# Mutations in an antibody Fv modelled against MoaD

The target was the molybdenum cofactor biosynthesis protein MoaD from Halorhodospira halochloris.

Target sequence: MSTTKEHIAVYIEFFGAFREYGTGVELSLESGCRAEQVKLALESTIGSGAANLLTHSVLADEEQILGPDWQLDKPAHLAILPPVSGG

Starting heavy (HC) and light (LC) chains, each numbered sequentially: VH: QVQLVQSGGEVKKPGASVKVSCKASGYTSTDTLISWVRQAPGQGLEWMGWIIPYVGTTKYAQKVQGRVSMTIDTHTSTANMELRSLRSDDTAVYYCAKPVDDGSSDSEDEKMYVWGQGTTVTVSS VL: DVVMTQSPLSLPVTLGQPASISCRSSQSYLFKDGDTSLSWFQQRPGQSPRRLIYKLSKRFSGVPDRFSGSGSGTDFTLKISRVEAEDVGVYYCMQRYYSLRTFGGGTKVEIK

A model of the two together, with the target as the first chain:
Amino acid sequence: MSTTKEHIAVYIEFFGAFREYGTGVELSLESGCRAEQVKLALESTIGSGAANLLTHSVLADEEQILGPDWQLDKPAHLAILPPVSGG
Amino acid sequence: QVQLVQSGGEVKKPGASVKVSCKASGYTSTDTLISWVRQAPGQGLEWMGWIIPYVGTTKYAQKVQGRVSMTIDTHTSTANMELRSLRSDDTAVYYCAKPVDDGSSDSEDEKMYVWGQGTTVTVSS
Amino acid sequence: DVVMTQSPLSLPVTLGQPASISCRSSQSYLFKDGDTSLSWFQQRPGQSPRRLIYKLSKRFSGVPDRFSGSGSGTDFTLKISRVEAEDVGVYYCMQRYYSLRTFGGGTKVEIK
């Protein structure tokens, strides 16, 4: 039976250089998205001017940076973490 | 298992600064945050902030914003918390805490924390 | 800032009897990413704190099932169905509000 994939709410809190785009954003993404797909959706939302910043940034949950095997399977509150200035 | 070993207690005058260190012994990930929490004598726990070692990103509690710096010494795998312009109400035990990797892949489950032994900082005139 | 208020401050209990600890938040934090991000911590005398309950009502492995968390909105409760001697200590709630964390003032549980 063909069905529309579920979309899951993801809130992304902005840190560092991302604060120039606001405090955060809510996205609606397909179930099963990996971290890199979330970053691409974030780029689509805040604009292509952030592409280089996003390339060098990582997503994290409340406790750790998301690993390559992470998948979006329920509503999530994430943080987008740019490289620290000077480091 | 990971252990967090903190620097020794300190006595300071008002207006001075203190740096509390927190070294992880054993294997640990730089992807997980390190939190700093303090506890004044006879009082409750007060969250001060966190740092994610891999990227160096920090978040501070508003009450201490502007007076606190949390850093990582990459050569020694040591987290440092510096509190400046000390006041008598900064007298407390200062703890670092870090999530323990328990091997779970369940994204719903939050991790337990390992805590340092605490560092007593006394600020007296 | 979020303020977390606990009551009572001191809770003397008789062994084997239930105990109930209240925690109230000054701000409701409900976000679509999951359950209320409320945790309960235990600090036994002379020890570092230990997290017992996360996401309002979920127990960490090794936490006895006599501990239960509940609540909604801004009102939360930790219950101990039958207090044991090892339950002596101070209990703290903590709420995550975005990237911020706020502890309650603590409730000291003592055996009468």

All structures and outcomes here come from computation, not from measurement.

## 1. LC Arg96His

LC Arg96, in CDR-L3, packed against target Glu62 and formed a salt bridge with it. When Arg96His was introduced into the starting design, predicted binding declined. The variant could not be placed reliably, but the shorter, mostly neutral histidine may have suited this acidic loop less well. The mutation was dropped.

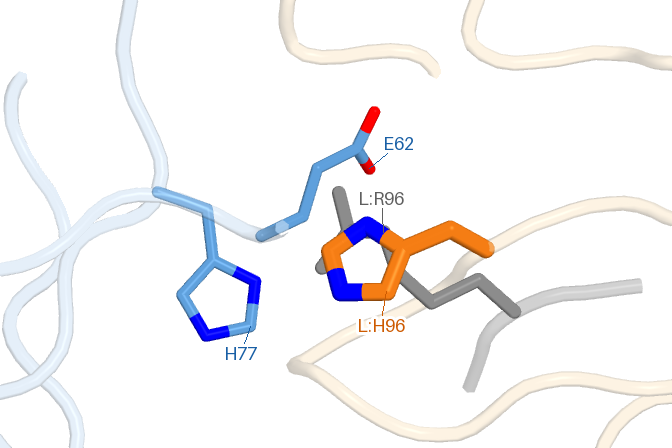
LC Arg96His near target Glu62 and His77, with the old side chain gray, the new one orange and target residues blue. In every panel, a dashed line is a polar contact in that particular model; the text follows the consensus of the predictions, so the two can differ.

## 2. HC Gly56Leu

HC Gly56, in CDR-H2, only grazed target Val84. Its replacement, Gly56Leu, tended to worsen modelled binding and was discarded. No dependable pose emerged; the loop may have needed glycine's small size or backbone freedom.

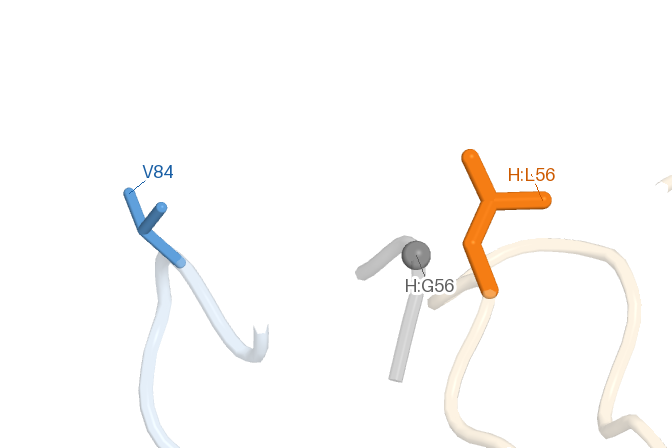
HC Gly56Leu near target Val84.

## 3. LC Ser99Gly

LC Ser99, in CDR-L3, hydrogen-bonded to target Glu13 through both backbone and side chain. The predicted affinity of Ser99Gly came out behind the running best. Its pose was uncertain, but losing the hydroxyl and loosening the loop were plausible costs. Serine stayed.

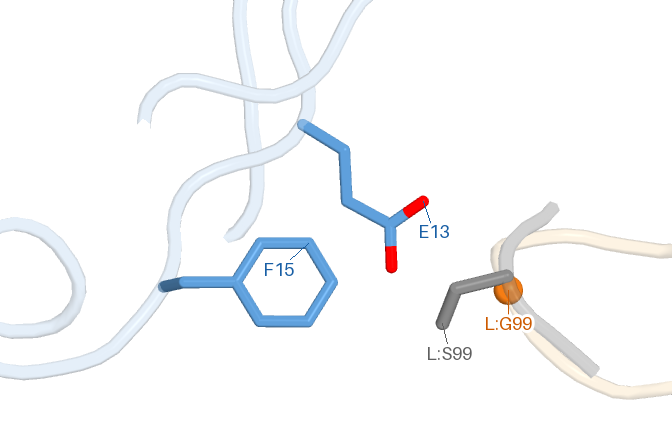
LC Ser99Gly laid onto the earlier pose, with target Glu13 and Phe15.

## 4. HC Leu33Trp and HC Lys59Tyr

HC Leu33, in CDR-H1, packed on target Glu63 and shared a backbone hydrogen bond with it, while HC Lys59, in CDR-H2, rested against target Phe15. When Leu33Trp and Lys59Tyr were introduced together, computed binding weakened, and both were dropped. The binding geometry was unresolved. Crowding by the rings was possible, but neither mutation could be blamed alone.

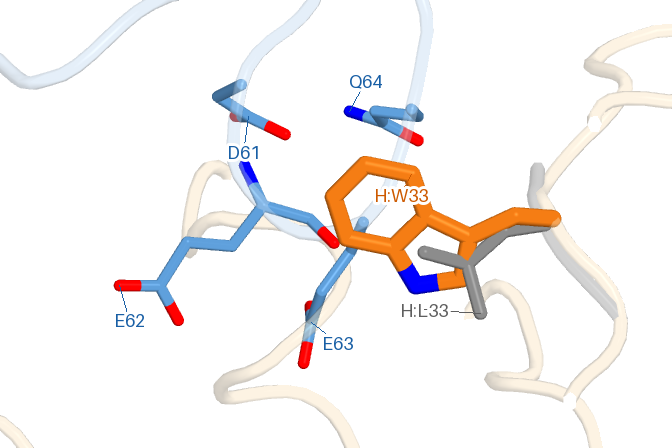
HC Leu33Trp laid onto the earlier pose, with target Asp61, Glu62, Glu63 and Gln64.

## 5. LC Tyr98Lys

LC Tyr98, in CDR-L3, lay against the target's strand residues Tyr11 and His77. Tyr98Lys tended to worsen predicted binding and was rejected. Although no trustworthy pose was found, a flexible, charged chain probably replaced the ring's flat packing surface poorly.

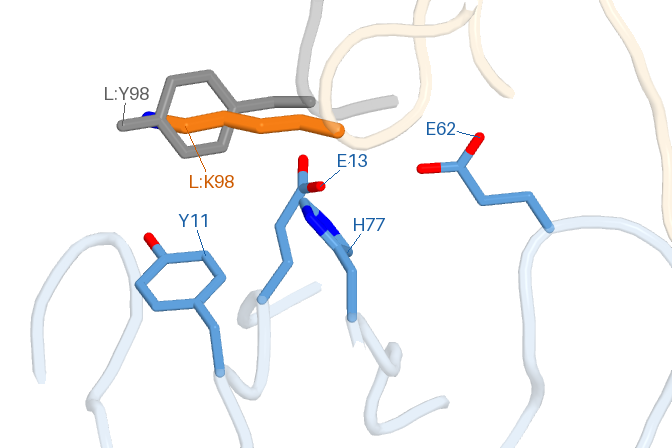
LC Tyr98Lys with target Tyr11, Glu13, Glu62 and His77.

## 6. HC Glu110Asn

HC Glu110, in CDR-H3, packed on target Glu63, close to the like charges of both that residue and target Glu62. The expected affinity of Glu110Asn fell behind the running best, so glutamate remained. Removing a repulsion might have seemed helpful, and without a credible pose the result went unexplained.

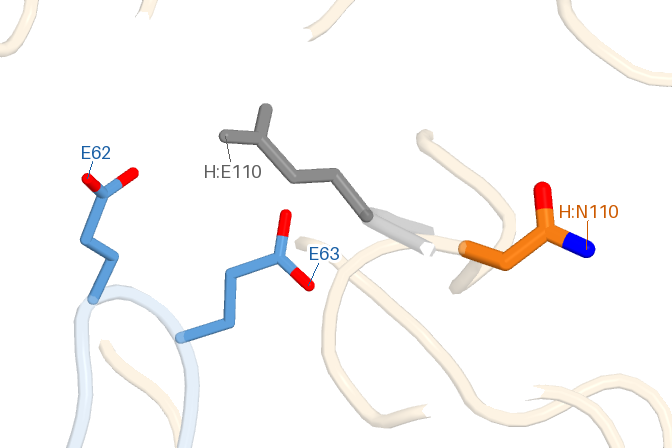
HC Glu110Asn laid onto the earlier pose, with target Glu62 and Glu63.

## 7. HC Asp31Ser

HC Asp31, in CDR-H1, packed on target Ile65 and made a backbone-to-backbone hydrogen bond with it. When Asp31Ser was introduced, predicted binding improved, giving a new running best. Serine kept both contacts, and HC Val55 gained a backbone hydrogen bond with target Val84. A small neutral residue may have sat more comfortably than a carboxylate beside hydrophobic Ile65.

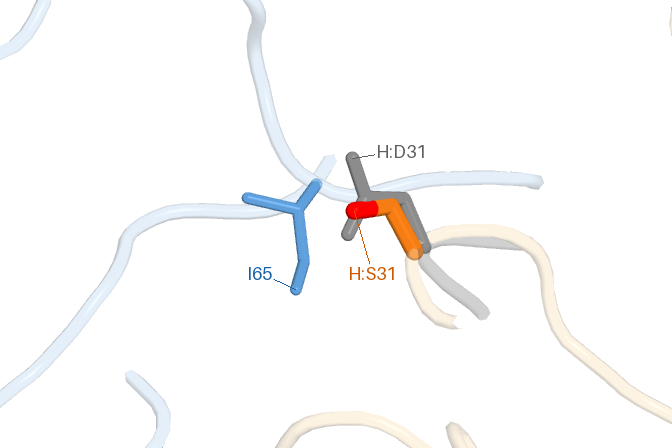
HC Asp31Ser beside target Ile65.

## 8. HC Asp102Tyr and HC Lys111Arg

In CDR-H3, HC Asp102 had no persistent target contact, and HC Lys111 made a backbone hydrogen bond to target Glu63. Asp102Tyr with Lys111Arg tended to improve modelled binding, and both were carried forward.

Tyr102 also lacked a stable contact, whereas Arg111 formed salt bridges with target Asp61 and Glu63 and packed on Gln64. LC Phe31 gained packing on target Tyr11 and Pro75, although HC Val55 lost its new hydrogen bond and HC Lys59 lost contacts. Better charge matching with the acidic loop was a plausible cause, but the credit could not be divided.

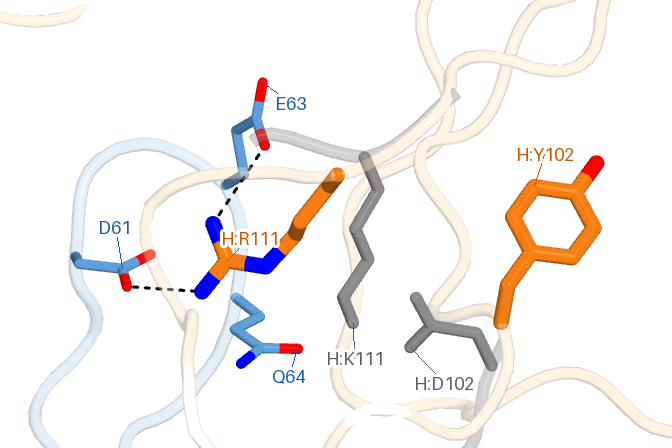
HC Lys111Arg and Asp102Tyr, with target Asp61, Glu63 and Gln64.

## 9. HC Leu33Arg

HC Leu33 still held target Glu63 by packing and a backbone hydrogen bond. The predicted affinity of Leu33Arg came out far behind the running best, and leucine was retained. The complex was not modelled with confidence. Despite its complementary charge, arginine may have been too long for the site.

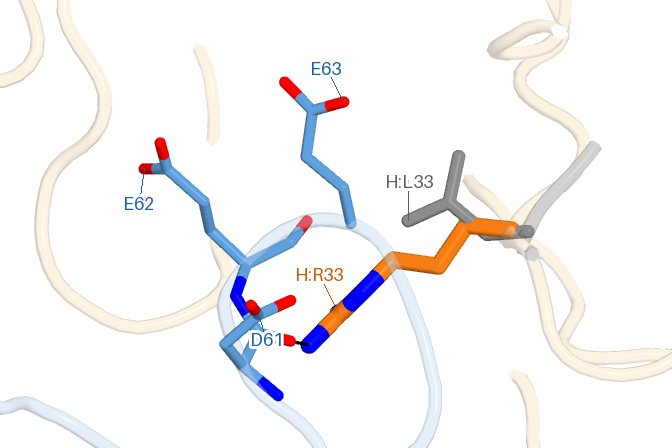
HC Leu33Arg with target Asp61, Glu62 and Glu63.

## 10. LC Lys32Thr

LC Lys32, in CDR-L1, touched target Ala9 and formed a salt bridge with Glu26. When Lys32Thr was introduced, computed binding held about steady, and the running best was unchanged. Threonine made no lasting contact, which suggested that the lysine's salt bridge contributed little.

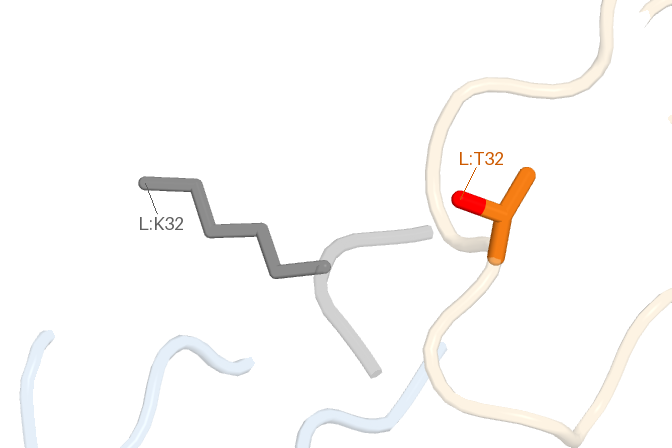
LC Lys32Thr, with the old binder laid onto the new pose and no target residue near enough to draw.

## 11. LC Tyr98Ser

LC Tyr98 continued to pack on target Tyr11 and His77. Tyr98Ser worsened predicted binding sharply and was discarded. Serine hydrogen-bonded to target Glu13 and His77, but the ring's packing disappeared, as did the contacts of LC Lys32. As with lysine at this position, polar chemistry apparently could not substitute for an aromatic surface.

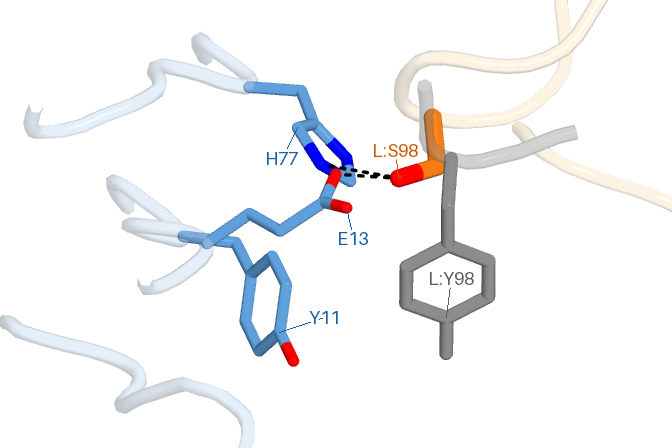
LC Tyr98Ser with target Tyr11, Glu13 and His77.

## 12. HC Tyr54Ala

HC Tyr54, in CDR-H2, packed against target Ile65. The modelled affinity of Tyr54Ala came out ahead, making it the running best. Alanine scarcely reached Ile65, but HC Val55 now packed there, HC Lys59 returned to target Phe15, and LC Asp35 gained a salt bridge with target Lys74. Removing the ring may have let the binder settle better, even though HC Arg111 lost its bridge to target Asp61.

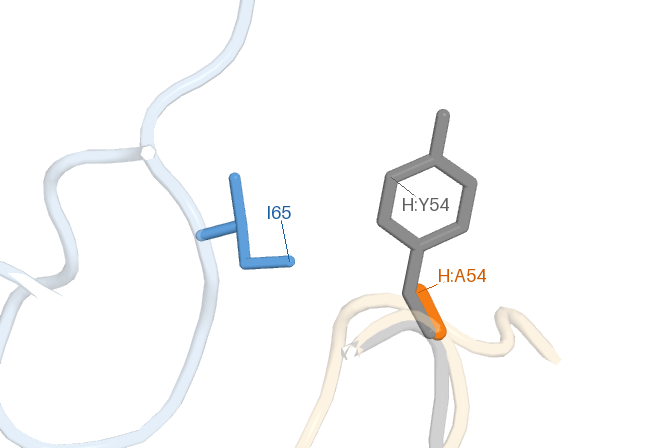
HC Tyr54Ala beside target Ile65.

## 13. HC Leu33Arg

HC Leu33 retained its contacts with target Glu63 in the updated design. When Leu33Arg was introduced into this background, predicted binding declined steeply, and it was again rejected. Arginine kept those contacts, packed on target Glu62 and hydrogen-bonded to the backbone of Asp61 and Glu62, but formed no salt bridge. Contacts elsewhere vanished, including that between LC Asp35 and target Lys74. Enclosing a large charged group without a counter-charge probably cost more than the new bonds repaid.

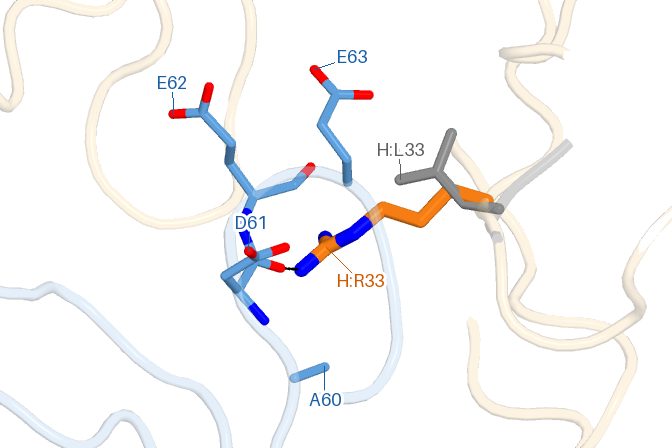
HC Leu33Arg with target Ala60, Asp61, Glu62 and Glu63.

## 14. HC Arg111Trp

HC Arg111 formed a salt bridge with target Glu63. Arg111Trp greatly worsened computed binding, so arginine stayed. Tryptophan hardly met Glu63, and HC Pro99 also lost its packing on that residue. A bulky, neutral ring seemed less suited to this acidic loop than a flexible, positive side chain.

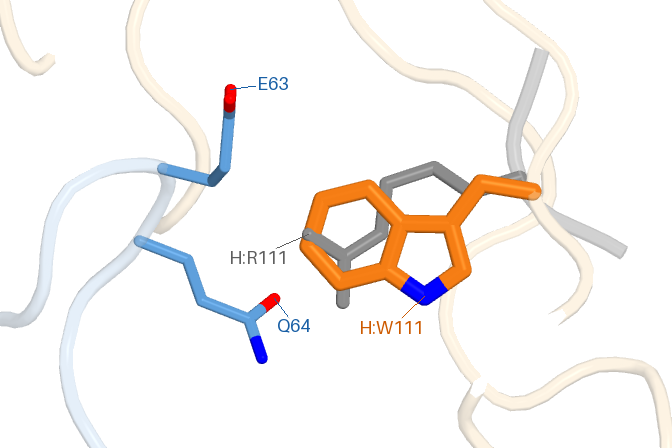
HC Arg111Trp with target Glu63 and Gln64.

## 15. LC Arg96Val

By this stage LC Arg96 packed on target Glu62 without its original salt bridge. The predicted affinity of Arg96Val came out ahead of the running best, and it was adopted. Valine preserved the packing, while LC Leu30 and Asp33 gained contact with target Tyr11 and Pro75, respectively; HC Arg111 lost its bridge to target Glu63. A compact aliphatic residue may have fitted better than an unpaired arginine. Histidine had been tried while arginine was still paired, and differed from valine in shape and polarity.

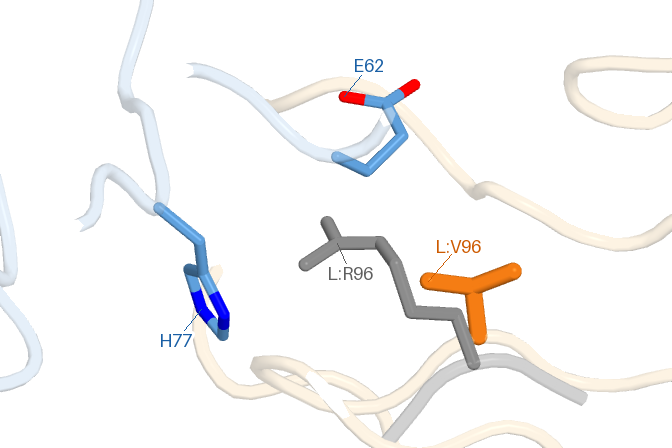
LC Arg96Val with target Glu62 and His77.

## 16. LC Leu30Lys

LC Leu30, in CDR-L1, packed on target Tyr11. When Leu30Lys was introduced, expected binding stayed about level, and the mutation was not kept. Lysine maintained the packing and added a salt bridge with target Glu26. As with LC Lys32, pairing with this glutamate seemed to be worth little.

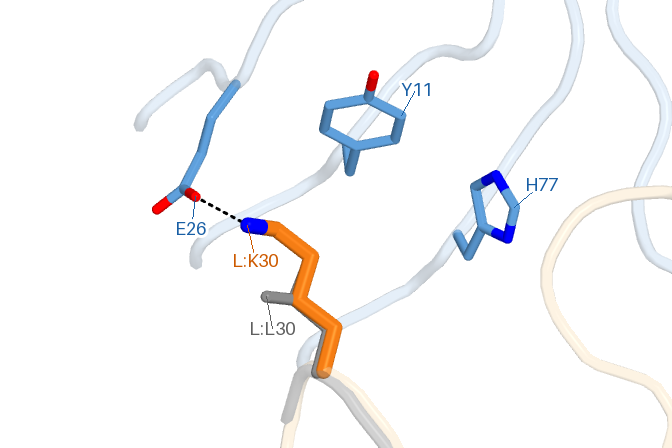
LC Leu30Lys with target Tyr11, Glu26 and His77.

## 17. HC Lys59Trp and LC Arg101Lys

HC Lys59 formed a salt bridge with target Glu13 and packed on Phe15, while LC Arg101, in CDR-L3, hydrogen-bonded to the backbone of target Glu62. Lys59Trp with Arg101Lys worsened predicted binding severely, and neither was kept. Trp59 retained the packing but not the bridge, Lys101 only brushed Glu62, and LC Tyr98 lost contact with target His77. Either missing polar anchor, or both, could have been responsible.

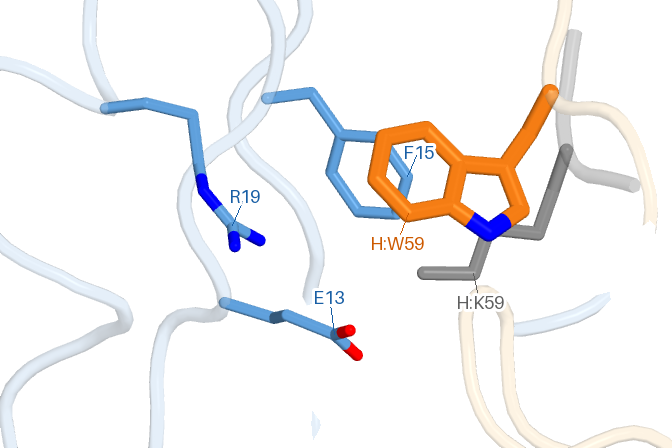
HC Lys59Trp with target Glu13, Phe15 and Arg19.

## The best design and what the predictions favored

Design 15 was the best overall, with a confidently modelled interface and predicted binding far better than at the start. It carried HC Asp31Ser, Tyr54Ala, Asp102Tyr and Lys111Arg, together with LC Arg96Val.

Final sequences: VH: QVQLVQSGGEVKKPGASVKVSCKASGYTSTSTLISWVRQAPGQGLEWMGWIIPAVGTTKYAQKVQGRVSMTIDTHTSTANMELRSLRSDDTAVYYCAKPVDYGSSDSEDERMYVWGQGTTVTVSS VL: DVVMTQSPLSLPVTLGQPASISCRSSQSYLFKDGDTSLSWFQQRPGQSPRRLIYKLSKRFSGVPDRFSGSGSGTDFTLKISRVEAEDVGVYYCMQVYYSLRTFGGGTKVEIK

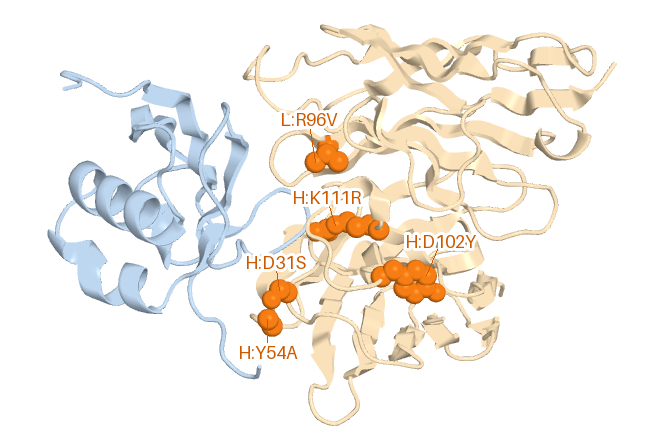
The final complex, with the target pale blue, the binder pale orange and side chains that differ from the start as orange spheres.

Along the target's Glu62 to Ile65 loop, the predictions favored backbone pairing through a small, neutral HC Ser31 and an aliphatic HC Leu33. Small HC Ala54 accompanied hydrophobic packing by HC Ile52 and Val55 on target Ile65. Compact LC Val96 suited target Glu62, while LC Arg101 and Arg51 supplied polar contacts to the same loop. Arginine was preferred to tryptophan at HC 111, although its salt bridges did not persist.

On the target's strands, the predictions favored aromatic LC Tyr98 against Tyr11 and His77, and the hydroxyl of LC Ser99 at Glu13. HC Lys59 also paired with target Glu13 and joined HC Trp50 and Thr57 around Phe15, though it was never mutated alone.

The changes to avoid, by these predictions, were arginine at HC 33, leucine at HC 56, asparagine at HC 110 and loss of the ring at LC 98. Salt bridges to target Glu26 made little computed difference, and new hydrogen bonds did not make up for lost packing.